An arginine on a helix of the target, a bacterial DUF5655 domain-containing protein, lay beside a hydrophobic patch at the site addressed by this antibody Fv. All structures and changes in binding described here came from computation, not experiment.

Target sequence: MSDSNATQTRLEIISDRTKDAHARIQQDFQSINPVVGLNRRMRNVGFPVDTITIDCLQTRRRIIILLNDETPETVQYQFAFKDKDPSSEFKTIQFNELTEQMLYDWIVSYFSSDKN

Starting design: VH: EVQLQESGPSLVKPSQTLSLTCSVTGDKVINELWSWIRKFPGNKLEYMGYILLYGLLHYHPSLKSRISITRDTSKNQYYLQLNSVTTEDTATYYCASLELGVWGAGTTVTVSS VL: DIVLTQSPATLSVTPGDSVSLSCRASQSISTRLHWYQQKSHESPRLLIKYASTRESGIPSRFSGSGSGTDFTLSINSVETEDFGMYFCQQSYTGPTTFGGGTKLEIK

In silico complex, binder last:
Amino acid sequence: MSDSNATQTRLEIISDRTKDAHARIQQDFQSINPVVGLNRRMRNVGFPVDTITIDCLQTRRRIIILLNDETPETVQYQFAFKDKDPSSEFKTIQFNELTEQMLYDWIVSYFSSDKN
Amino acid sequence: EVQLQESGPSLVKPSQTLSLTCSVTGDKVINELWSWIRKFPGNKLEYMGYILLYGLLHYHPSLKSRISITRDTSKNQYYLQLNSVTTEDTATYYCASLELGVWGAGTTVTVSS
Amino acid sequence: DIVLTQSPATLSVTPGDSVSLSCRASQSISTRLHWYQQKSHESPRLLIKYASTRESGIPSRFSGSGSGTDFTLSINSVETEDFGMYFCQQSYTGPTTFGGGTKLEIK
């Protein structure tokens, strides 16, 4: 309710890129089936941040993506684990650098069981 | 029905660390957003900090150098540590889910020699 | 920080009176204002969320109104169990802030 139109547009763009990457993963790999989640609850307590998670259920690995209204030109992310709290250190990239291809590459690299 | 209960010492000496525990029942600690709030003599309420989704933290700027909030999902608890306390930290301390509007009963901590 | 100013500081009434408590924000907070009651030796009890939505189990004599900067908690026909402290809280910014409180006491 309190988010801007610009924030909604950014969320839709990243969601679409994630959906496209997911579809390509499903075509290219039998064993990688990521689960994508969206959580907007931090807004209910006044923090203007949306969270996208991409989970591998087999390895319990998690990619966390933060969209912060106060820094709309950037995206924060961390490669983490589903069952552990993340570190306080998030990496920052430009919003437009987080392409469908980059998301695809992150999923392949981080979730591949043969690279463990 | 979510329920919260604070526990810890009622008396702490100046310069020591105040450590409090919030025990959560009726929900898993990983599922909600949890805060620590304190009420000073004279009834002034002060937000201290949050442990948010995925363990993300926010602290009140005035406390940032000496506060730590953590959680333990296996015990269904979250914790407050406040370092280097002074008599000005004497207060009733509450754990709370402000999104749900649910608070613990509070625990009064006196900082005194 | 968003400052919440509550008035009056103390309100002395007889059971059966109807009263209004004010909370004013230093900037617009939309409807992200919540009202709590705190009786002696008890935890705060949420009464009204988002300016006007009564929490489940709260008697209908409590109501809230307002948006932006000016908010009101109304109690129709005060009952003896209503005496105590009333606080407003804003959730517009993550560092939440609280009003200084209004003490509702028996005349």
């Amino acid at each position: 309710m309190s988010d801007s139109n610009a924030t909604q547009t950014r969320l839709e763009i990243i969601s679409d890129r994630t959906k496209d990457a997911h579809a390509r993963i499903q075509q290219d790999f039998q064993s990688i089936n990521p689960v994508v989640g969206l959580n907007r609850r931090m807004r209910n307590v006044g923090f203007p941040v949306d969270t996208i998670t991409i989970d591998c259920l087999q390895t319990r690995r998690r990619i966390i993506i933060l969209l912060n209204d106060e820094t709309p030109e950037t995206v924060q992310y961390q490669f983490a684990f589903k069952d552990k709290d993340p570190s306080s250190e998030f990496k920052t990239i430009q919003f437009n650098e987080l392409t469908e291809q980059m998301l695809y590459d992150w999923i392949v690299s981080y979730f591949s069981s043969d690279k463990n | 029905e979510v329920q919260l209960q604070e526990s810890g010492p009622s008396l702490v000496k100046p310069s020591q660390t105040l450590s409090l525990t919030c025990s959560v029942t009726g929900d898993k600690v990983i599922n909600e957003l949890w805060s620590w709030i304190r009420k000073f003599p004279g009834n002034k309420l002060e937000y201290m900090g949050y442990i948010l989704l995925y363990g993300l933290l926010h602290y009140h700027p005035s406390l940032k150098s000496r506060i730590s909030i953590t959680r333990d999902t296996s015990k269904n608890q979250y914790y407050l540590q406040l370092n280097s306390v002074t008599t000005e930290d004497t207060a009733t301390y509450y754990c709370a889910s402000l999104e749900l509007g649910v608070w613990g009963a509070g625990t009064t901590v006196t900082v005194s020699s | 920080d968003i400052v919440l100013t509550q008035s009056p500081a103390t309100l002395s009434v007889t059971p059966g009176d109807s009263v209004s408590l004010s909370c004013r924000a230093s900037q617009s907070i939309s409807t992200r204002l919540h009202w709590y009651q705190q009786k002696s030796h008890e935890s705060p009890r949420l009464l009204i969320k988002y300016a006007s939505t009564r929490e489940s189990g709260i008697p209908s004599r409590f109501s809230g109104s307002g948006s932006g900067t000016d908010f009101t908690l109304s109690i129709n026909s005060v009952e003896t169990e209503d005496f105590g402290m009333y606080f407003c809280q804003q959730s517009y910014t993550g560092p939440t802030t609280f009003g200084g409180g209004t003490k509702l006491e028996i005349k």

Numbering runs sequentially along each chain rather than by an antibody scheme; binder residues are marked heavy or light, and unmarked residues are the target's. Initially, the arginine, Arg41, formed salt bridges with heavy Glu32 and Glu99. Heavy CDR-H2 covered Met42, Val45, Phe47 and the neighbouring strands, while light CDR-L3 hydrogen-bonded to the Gly46 backbone.

## Trial 1: heavy 32, light 94

Heavy E32Y/light G94A had a neutral predicted influence on binding. The tyrosine gave up the Arg41 salt bridge, and heavy Glu99 lost Asn44. The alanine kept the Gly46 backbone bond and reached Phe47, possibly offsetting those losses.

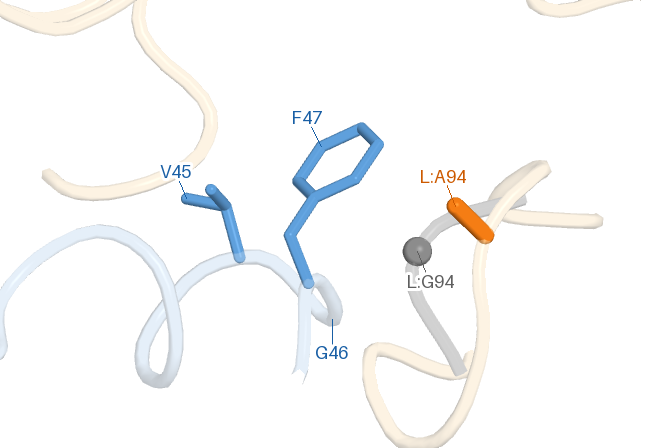
Light G94A near Val45, Gly46 and Phe47, with the old side chain gray, the new one orange and target residues blue. These views use one predicted model apiece and draw its polar contacts as dashes; the text follows the consensus of the predictions, so the two can differ.

## Trial 2: light 32 and 94

With light R32N/G94P, predicted affinity was preserved. The asparagine lost the hydrogen bond to the Arg43 backbone. Proline, which has no amide hydrogen, exchanged the Gly46 bond for contact with Phe47. Neither bond appeared indispensable.

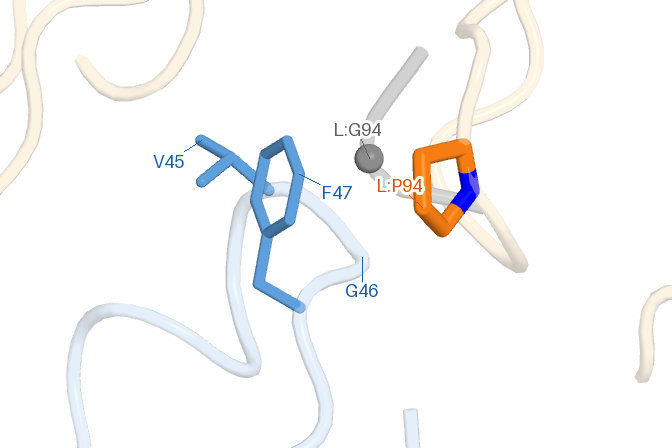
Light G94P beside Val45, Gly46 and Phe47.

## Trial 3: heavy 50 and 53

In the heavy Y50F/L53I variant, the modelled hold on the target was essentially unchanged. Phenylalanine still covered Val45 and Phe47, suggesting that the hydroxyl was dispensable. Isoleucine added Arg41 and Thr51 to the leucine's contacts, Asn39 and Met42, without evident benefit.

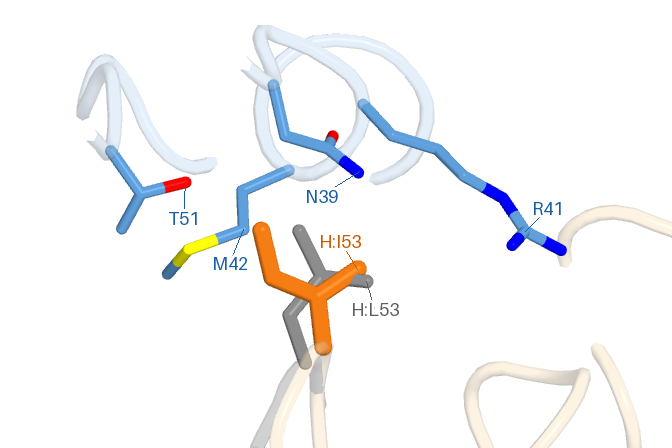
Heavy L53I among Asn39, Arg41, Met42 and Thr51.

## Trial 4: heavy 52, light 92

The heavy L52W/light Y92L variant was predicted to bind far less tightly than the parent sequence, and could not be placed reliably. Heavy Leu52 had rested against Met42 and Phe47, whereas light Tyr92 only grazed Gly46. Crowding by the large indole was a plausible but unproven cause.

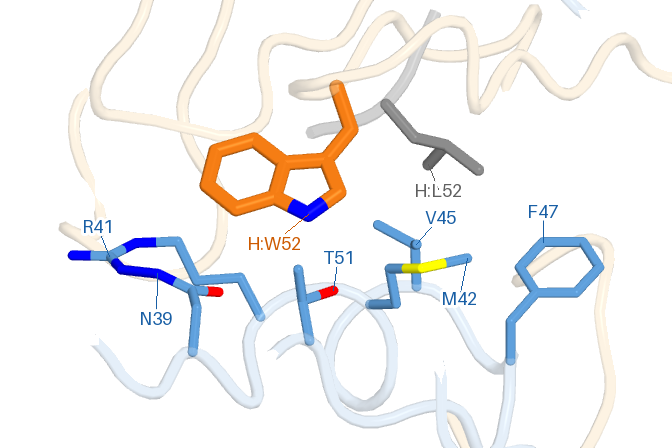
Heavy L52W with Met42, Val45, Phe47 and nearby target residues.

## Trial 5: heavy 32, light 94

Heavy E32D/light G94K likely made a tighter binder. The shorter aspartate retained the Arg41 salt bridge. The lysine kept the Gly46 bond, lay along Phe47 and formed a new salt bridge with Glu70, a pairing that suits its long aliphatic stem and charged tip, although its contribution was not isolated. This variant became the parent sequence.

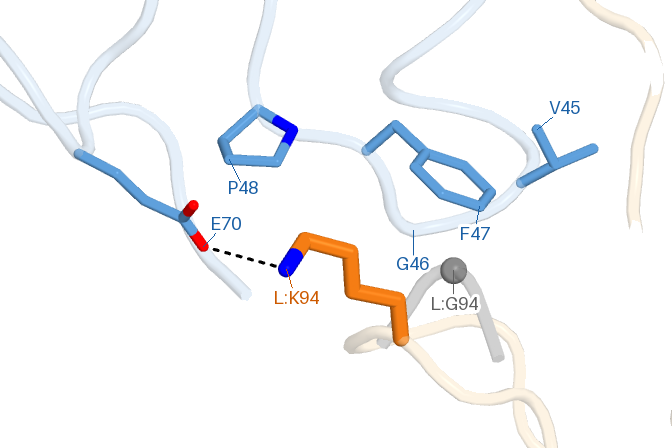
Light G94K with Gly46, Phe47, Glu70 and their neighbours.

## Trial 6: heavy 54, light 94

Heavy Y54M/light K94W disfavored binding in the model. Methionine kept the tyrosine's contacts with Thr51, Thr53 and Ile64 but lost Pro86. Tryptophan reached Val45 but forfeited the Glu70 salt bridge, and heavy Tyr50 and Leu52 lost Phe47. Either substitution could have been responsible.

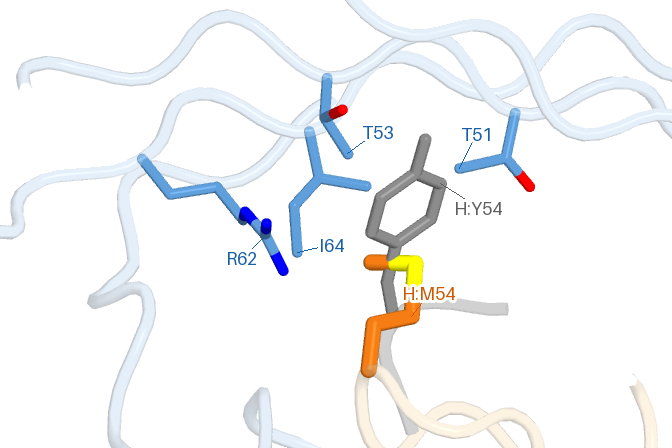
Heavy Y54M near Thr51, Thr53, Arg62 and Ile64, with the old binder laid onto the new pose.

## Trial 7: light 32 and 92

Where light R32K/Y92F was introduced, computed affinity held steady. The lysine lost the bond to the Arg43 backbone, and the phenylalanine, like the tyrosine before it, merely brushed Gly46. Both positions seemed peripheral.

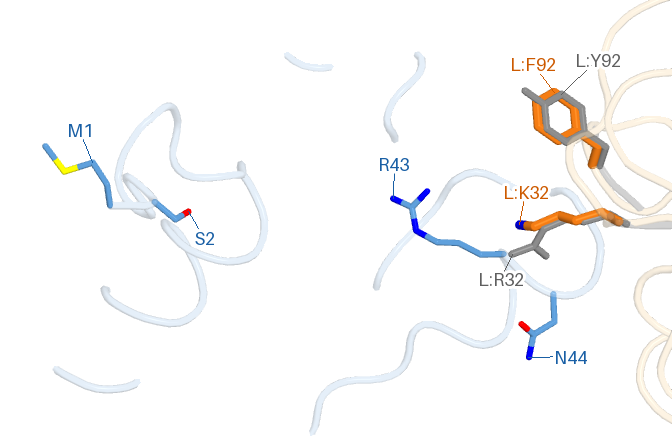
Light R32K/Y92F near Met1, Ser2, Arg43 and Asn44.

## Trial 8: heavy 55 and 56

In the heavy G55H/L56I variant, the predicted hold was stronger. Where glycine had made no lasting contact, histidine lay along the loop from Asp85 to Ser88, hydrogen-bonding to Asp85 and the Pro86 backbone. Isoleucine kept the leucine's contacts with Met42, Leu66 and Phe90, so the polar ring was the likelier source of the gain. Both substitutions were carried forward.

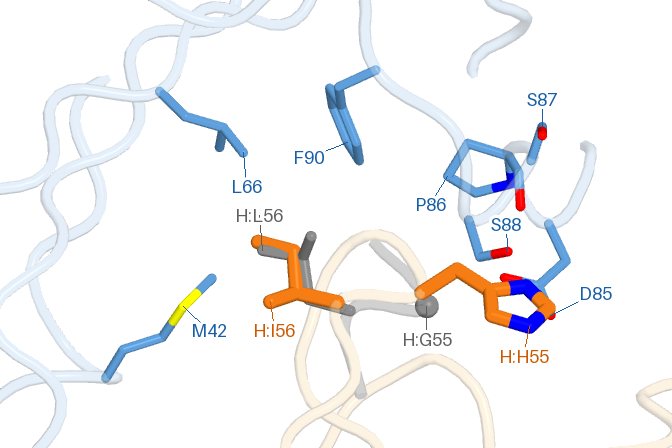
Heavy G55H/L56I with Met42, Leu66, Phe90 and the loop from Asp85 to Ser88.

## Trial 9: light 32 and 50

The light R32K/Y50K variant was expected to bind about as tightly as the parent sequence. The Arg43 bond was again lost, as was the tyrosine's marginal contact with Asn44, suggesting that this edge contributed little.

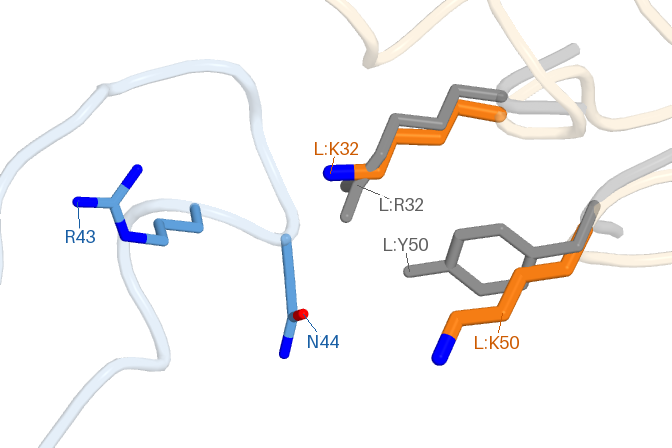
Light R32K/Y50K beside Arg43 and Asn44.

## Trial 10: heavy 50, light 50

Heavy Y50V/light Y50S left the binder neither tighter nor looser in the prediction. Neither smaller residue kept steady contact with the target. The heavy-chain ring had covered Val45 and Phe47, but was apparently expendable, perhaps because other residues also covered them.

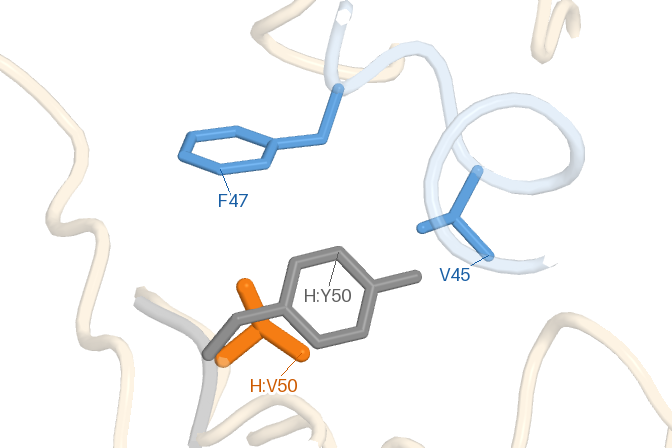
Heavy Y50V near Val45 and Phe47.

## Trial 11: heavy 50 and 52

Heavy Y50K/L52V strongly disfavored predicted binding, and no dependable arrangement of the complex emerged. The original residues had together covered Met42, Val45 and Phe47. Placing a charge beside this greasy patch, shortening the leucine, or both could have been the cause.

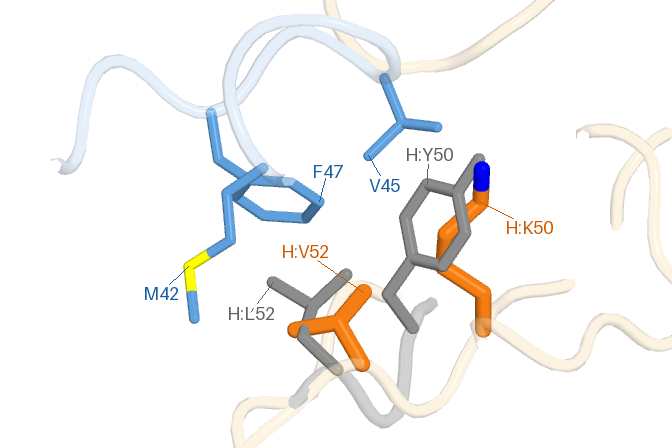
Heavy Y50K/L52V with Met42, Val45 and Phe47.

## Trial 12: heavy 30 and 33

With heavy I30L/L33H, predicted affinity climbed. Leucine touched Asp85 much as isoleucine had. Histidine preserved the contacts with Met42 and Val45, while also lying against Arg41 and hydrogen-bonding to its backbone. A ring able to combine packing with a polar bond probably suited this helix. The pair entered the parent sequence.

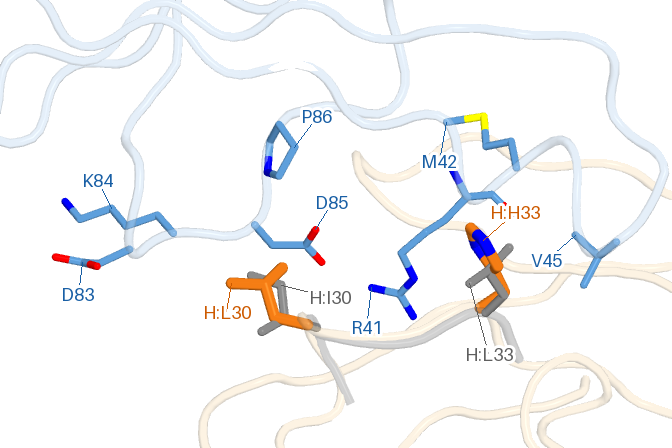
Heavy I30L/L33H with Arg41, Met42, Val45 and the loop around Asp85.

## Trial 13: heavy 30 and 58

In the heavy L30D/H58I variant, the modelled hold was weaker. The aspartate placed a negative charge near Asp85, against which heavy His55 no longer packed. Since isoleucine maintained the histidine's contact with Phe47, repulsion was the more likely explanation.

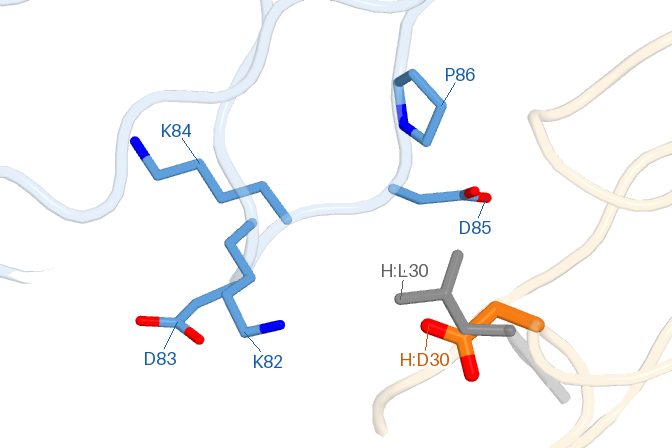
Heavy L30D beside the loop from Lys82 to Pro86.

## Trial 14: heavy 31 and 53

The heavy N31F/L53A variant was predicted to bind far less tightly than the parent sequence. Position 31 of the heavy chain lost its backbone hydrogen bond to Arg41, and the alanine no longer reached that arginine. Heavy His33 also lost both its bond and its packing there, suggesting that the grip on Arg41 depended on several neighbours together.

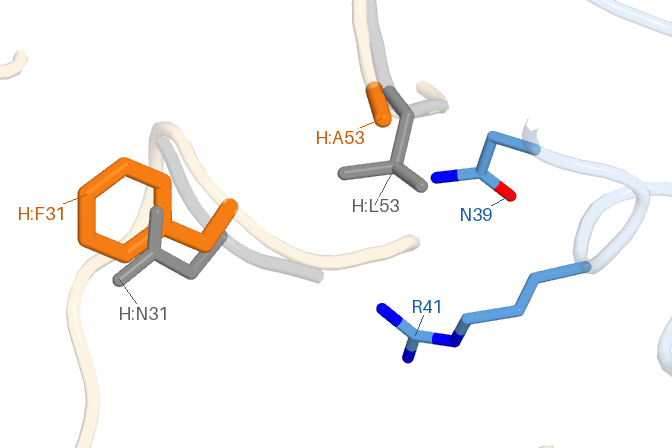
Heavy N31F/L53A near Asn39 and Arg41.

## Trial 15: heavy 33, light 94

Heavy H33F/light K94P likely made a looser binder. Phenylalanine covered the same residues as histidine but could not hydrogen-bond to the Arg41 backbone. Proline stayed against Phe47 but lost the Gly46 bond and the Glu70 salt bridge. Packing alone apparently did not replace these polar interactions.

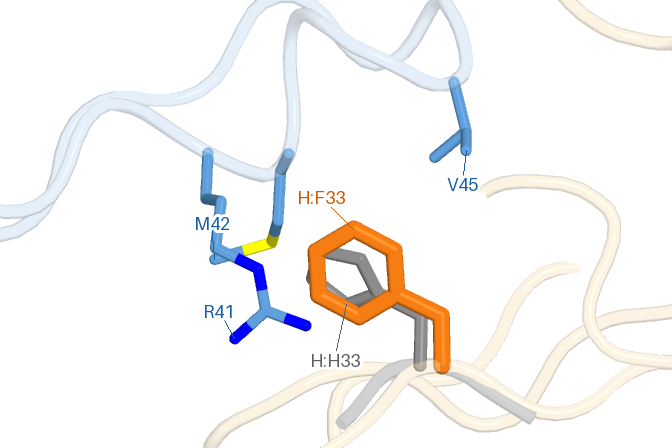
Heavy H33F against Arg41, Met42 and Val45.

## Trial 16: heavy 54, light 91

Heavy Y54E/light S91G markedly disfavored computed binding, leaving the binder's placement uncertain. The tyrosine had hydrogen-bonded to Asn39 and covered Thr51, Thr53 and Ile64, an uncharged surface that would poorly suit a carboxylate. Glycine might also have loosened the light-chain loop where the serine had bonded to Gly46.

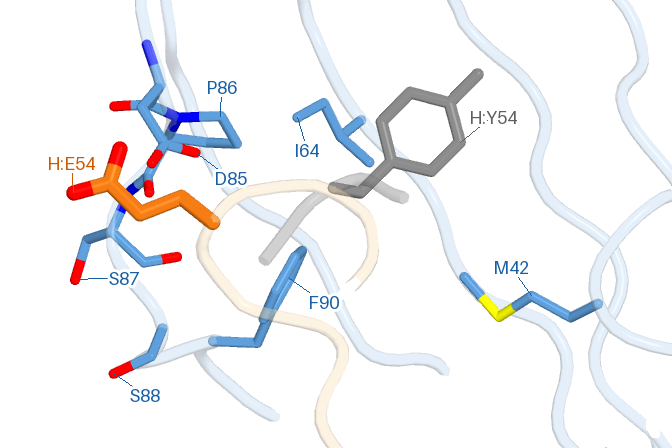
Heavy Y54E near Met42, Ile64, Phe90 and the Asp85 loop, with the variant laid onto the earlier design's pose.

## Trial 17: heavy 30 and 31

Where heavy L30Y/N31W was introduced, predicted affinity fell sharply, and the complex could not be modelled with confidence. The original residues had touched Asp85 and bonded to Arg41, respectively. Two bulky rings may have overfilled this space, though the new contacts remained unknown.

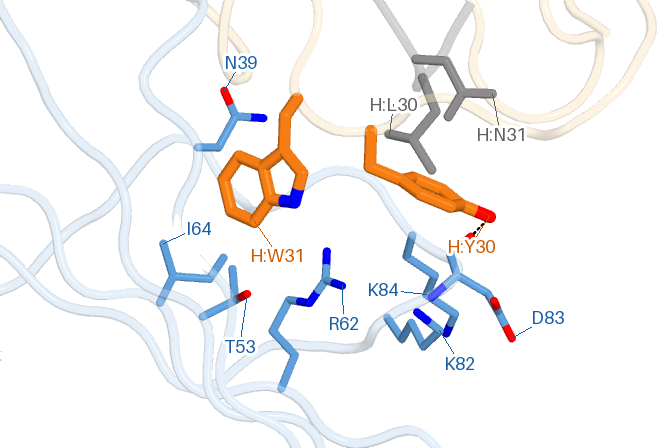
Heavy L30Y/N31W near Asn39, Thr53, Arg62, Ile64 and Lys82 to Lys84.

## Trial 18: heavy 50, light 91

In the heavy Y50S/light S91R variant, the expected hold was about the same. The serine lost the ring's contacts with Val45 and Phe47. The arginine kept the Gly46 bond, reached Val45 and hydrogen-bonded to the Asn44 backbone, without a net gain.

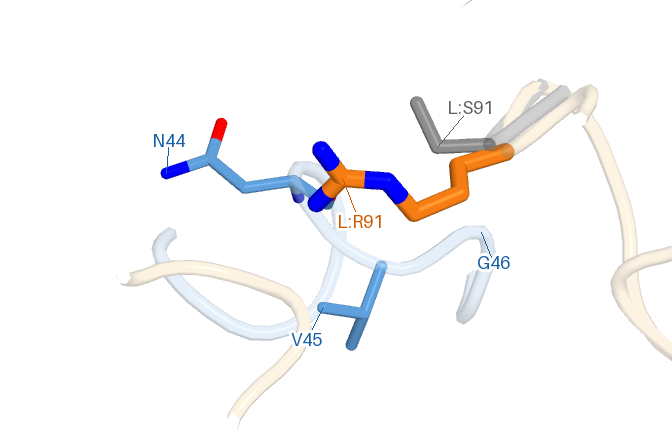
Light S91R with Asn44, Val45 and Gly46.

## The resulting design

The best design came from trial 12 and was predicted to bind far better than the starting Fv, with a confidently modelled interface. It carried heavy I30L/E32D/L33H/G55H/L56I and light G94K.

Final design: VH: EVQLQESGPSLVKPSQTLSLTCSVTGDKVLNDHWSWIRKFPGNKLEYMGYILLYHILHYHPSLKSRISITRDTSKNQYYLQLNSVTTEDTATYYCASLELGVWGAGTTVTVSS VL: DIVLTQSPATLSVTPGDSVSLSCRASQSISTRLHWYQQKSHESPRLLIKYASTRESGIPSRFSGSGSGTDFTLSINSVETEDFGMYFCQQSYTKPTTFGGGTKLEIK

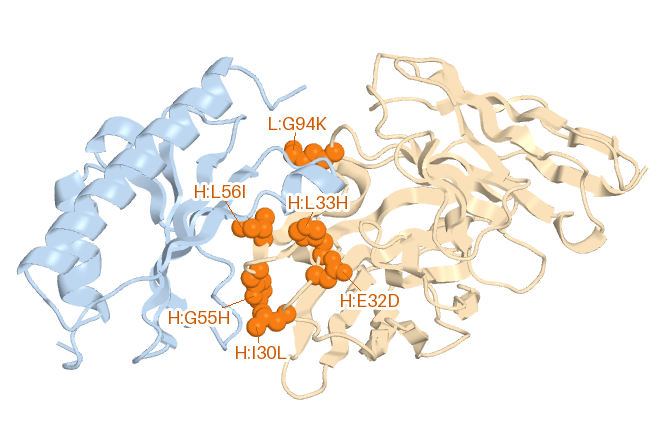
The final complex, with the target pale blue, the binder pale orange and side chains that differ from the start as orange spheres.

The predictions favored surrounding Arg41 with acids at heavy 32 and 99, a hydrogen-bonding histidine at heavy 33, and the supporting heavy Asn31 and Leu53. Across Met42, Phe47, Leu66 and Phe90, they favored medium aliphatic residues at heavy 52 and 56, with tyrosine at heavy 54 over the adjoining strands. At the margins, they favored histidine at heavy 55 for the Asp85 loop and lysine at light 94 for Phe47 and Glu70. Light 32 and 50 were tolerant, as was heavy 50 with uncharged replacements.

The predictions disfavored acids at heavy 30 or 54, large aromatics at heavy 31, resizing heavy Leu52, and trading heavy His33, heavy Tyr54 or light Lys94 for nonpolar residues. Because every trial paired two substitutions, these preferences for individual positions remained inferences.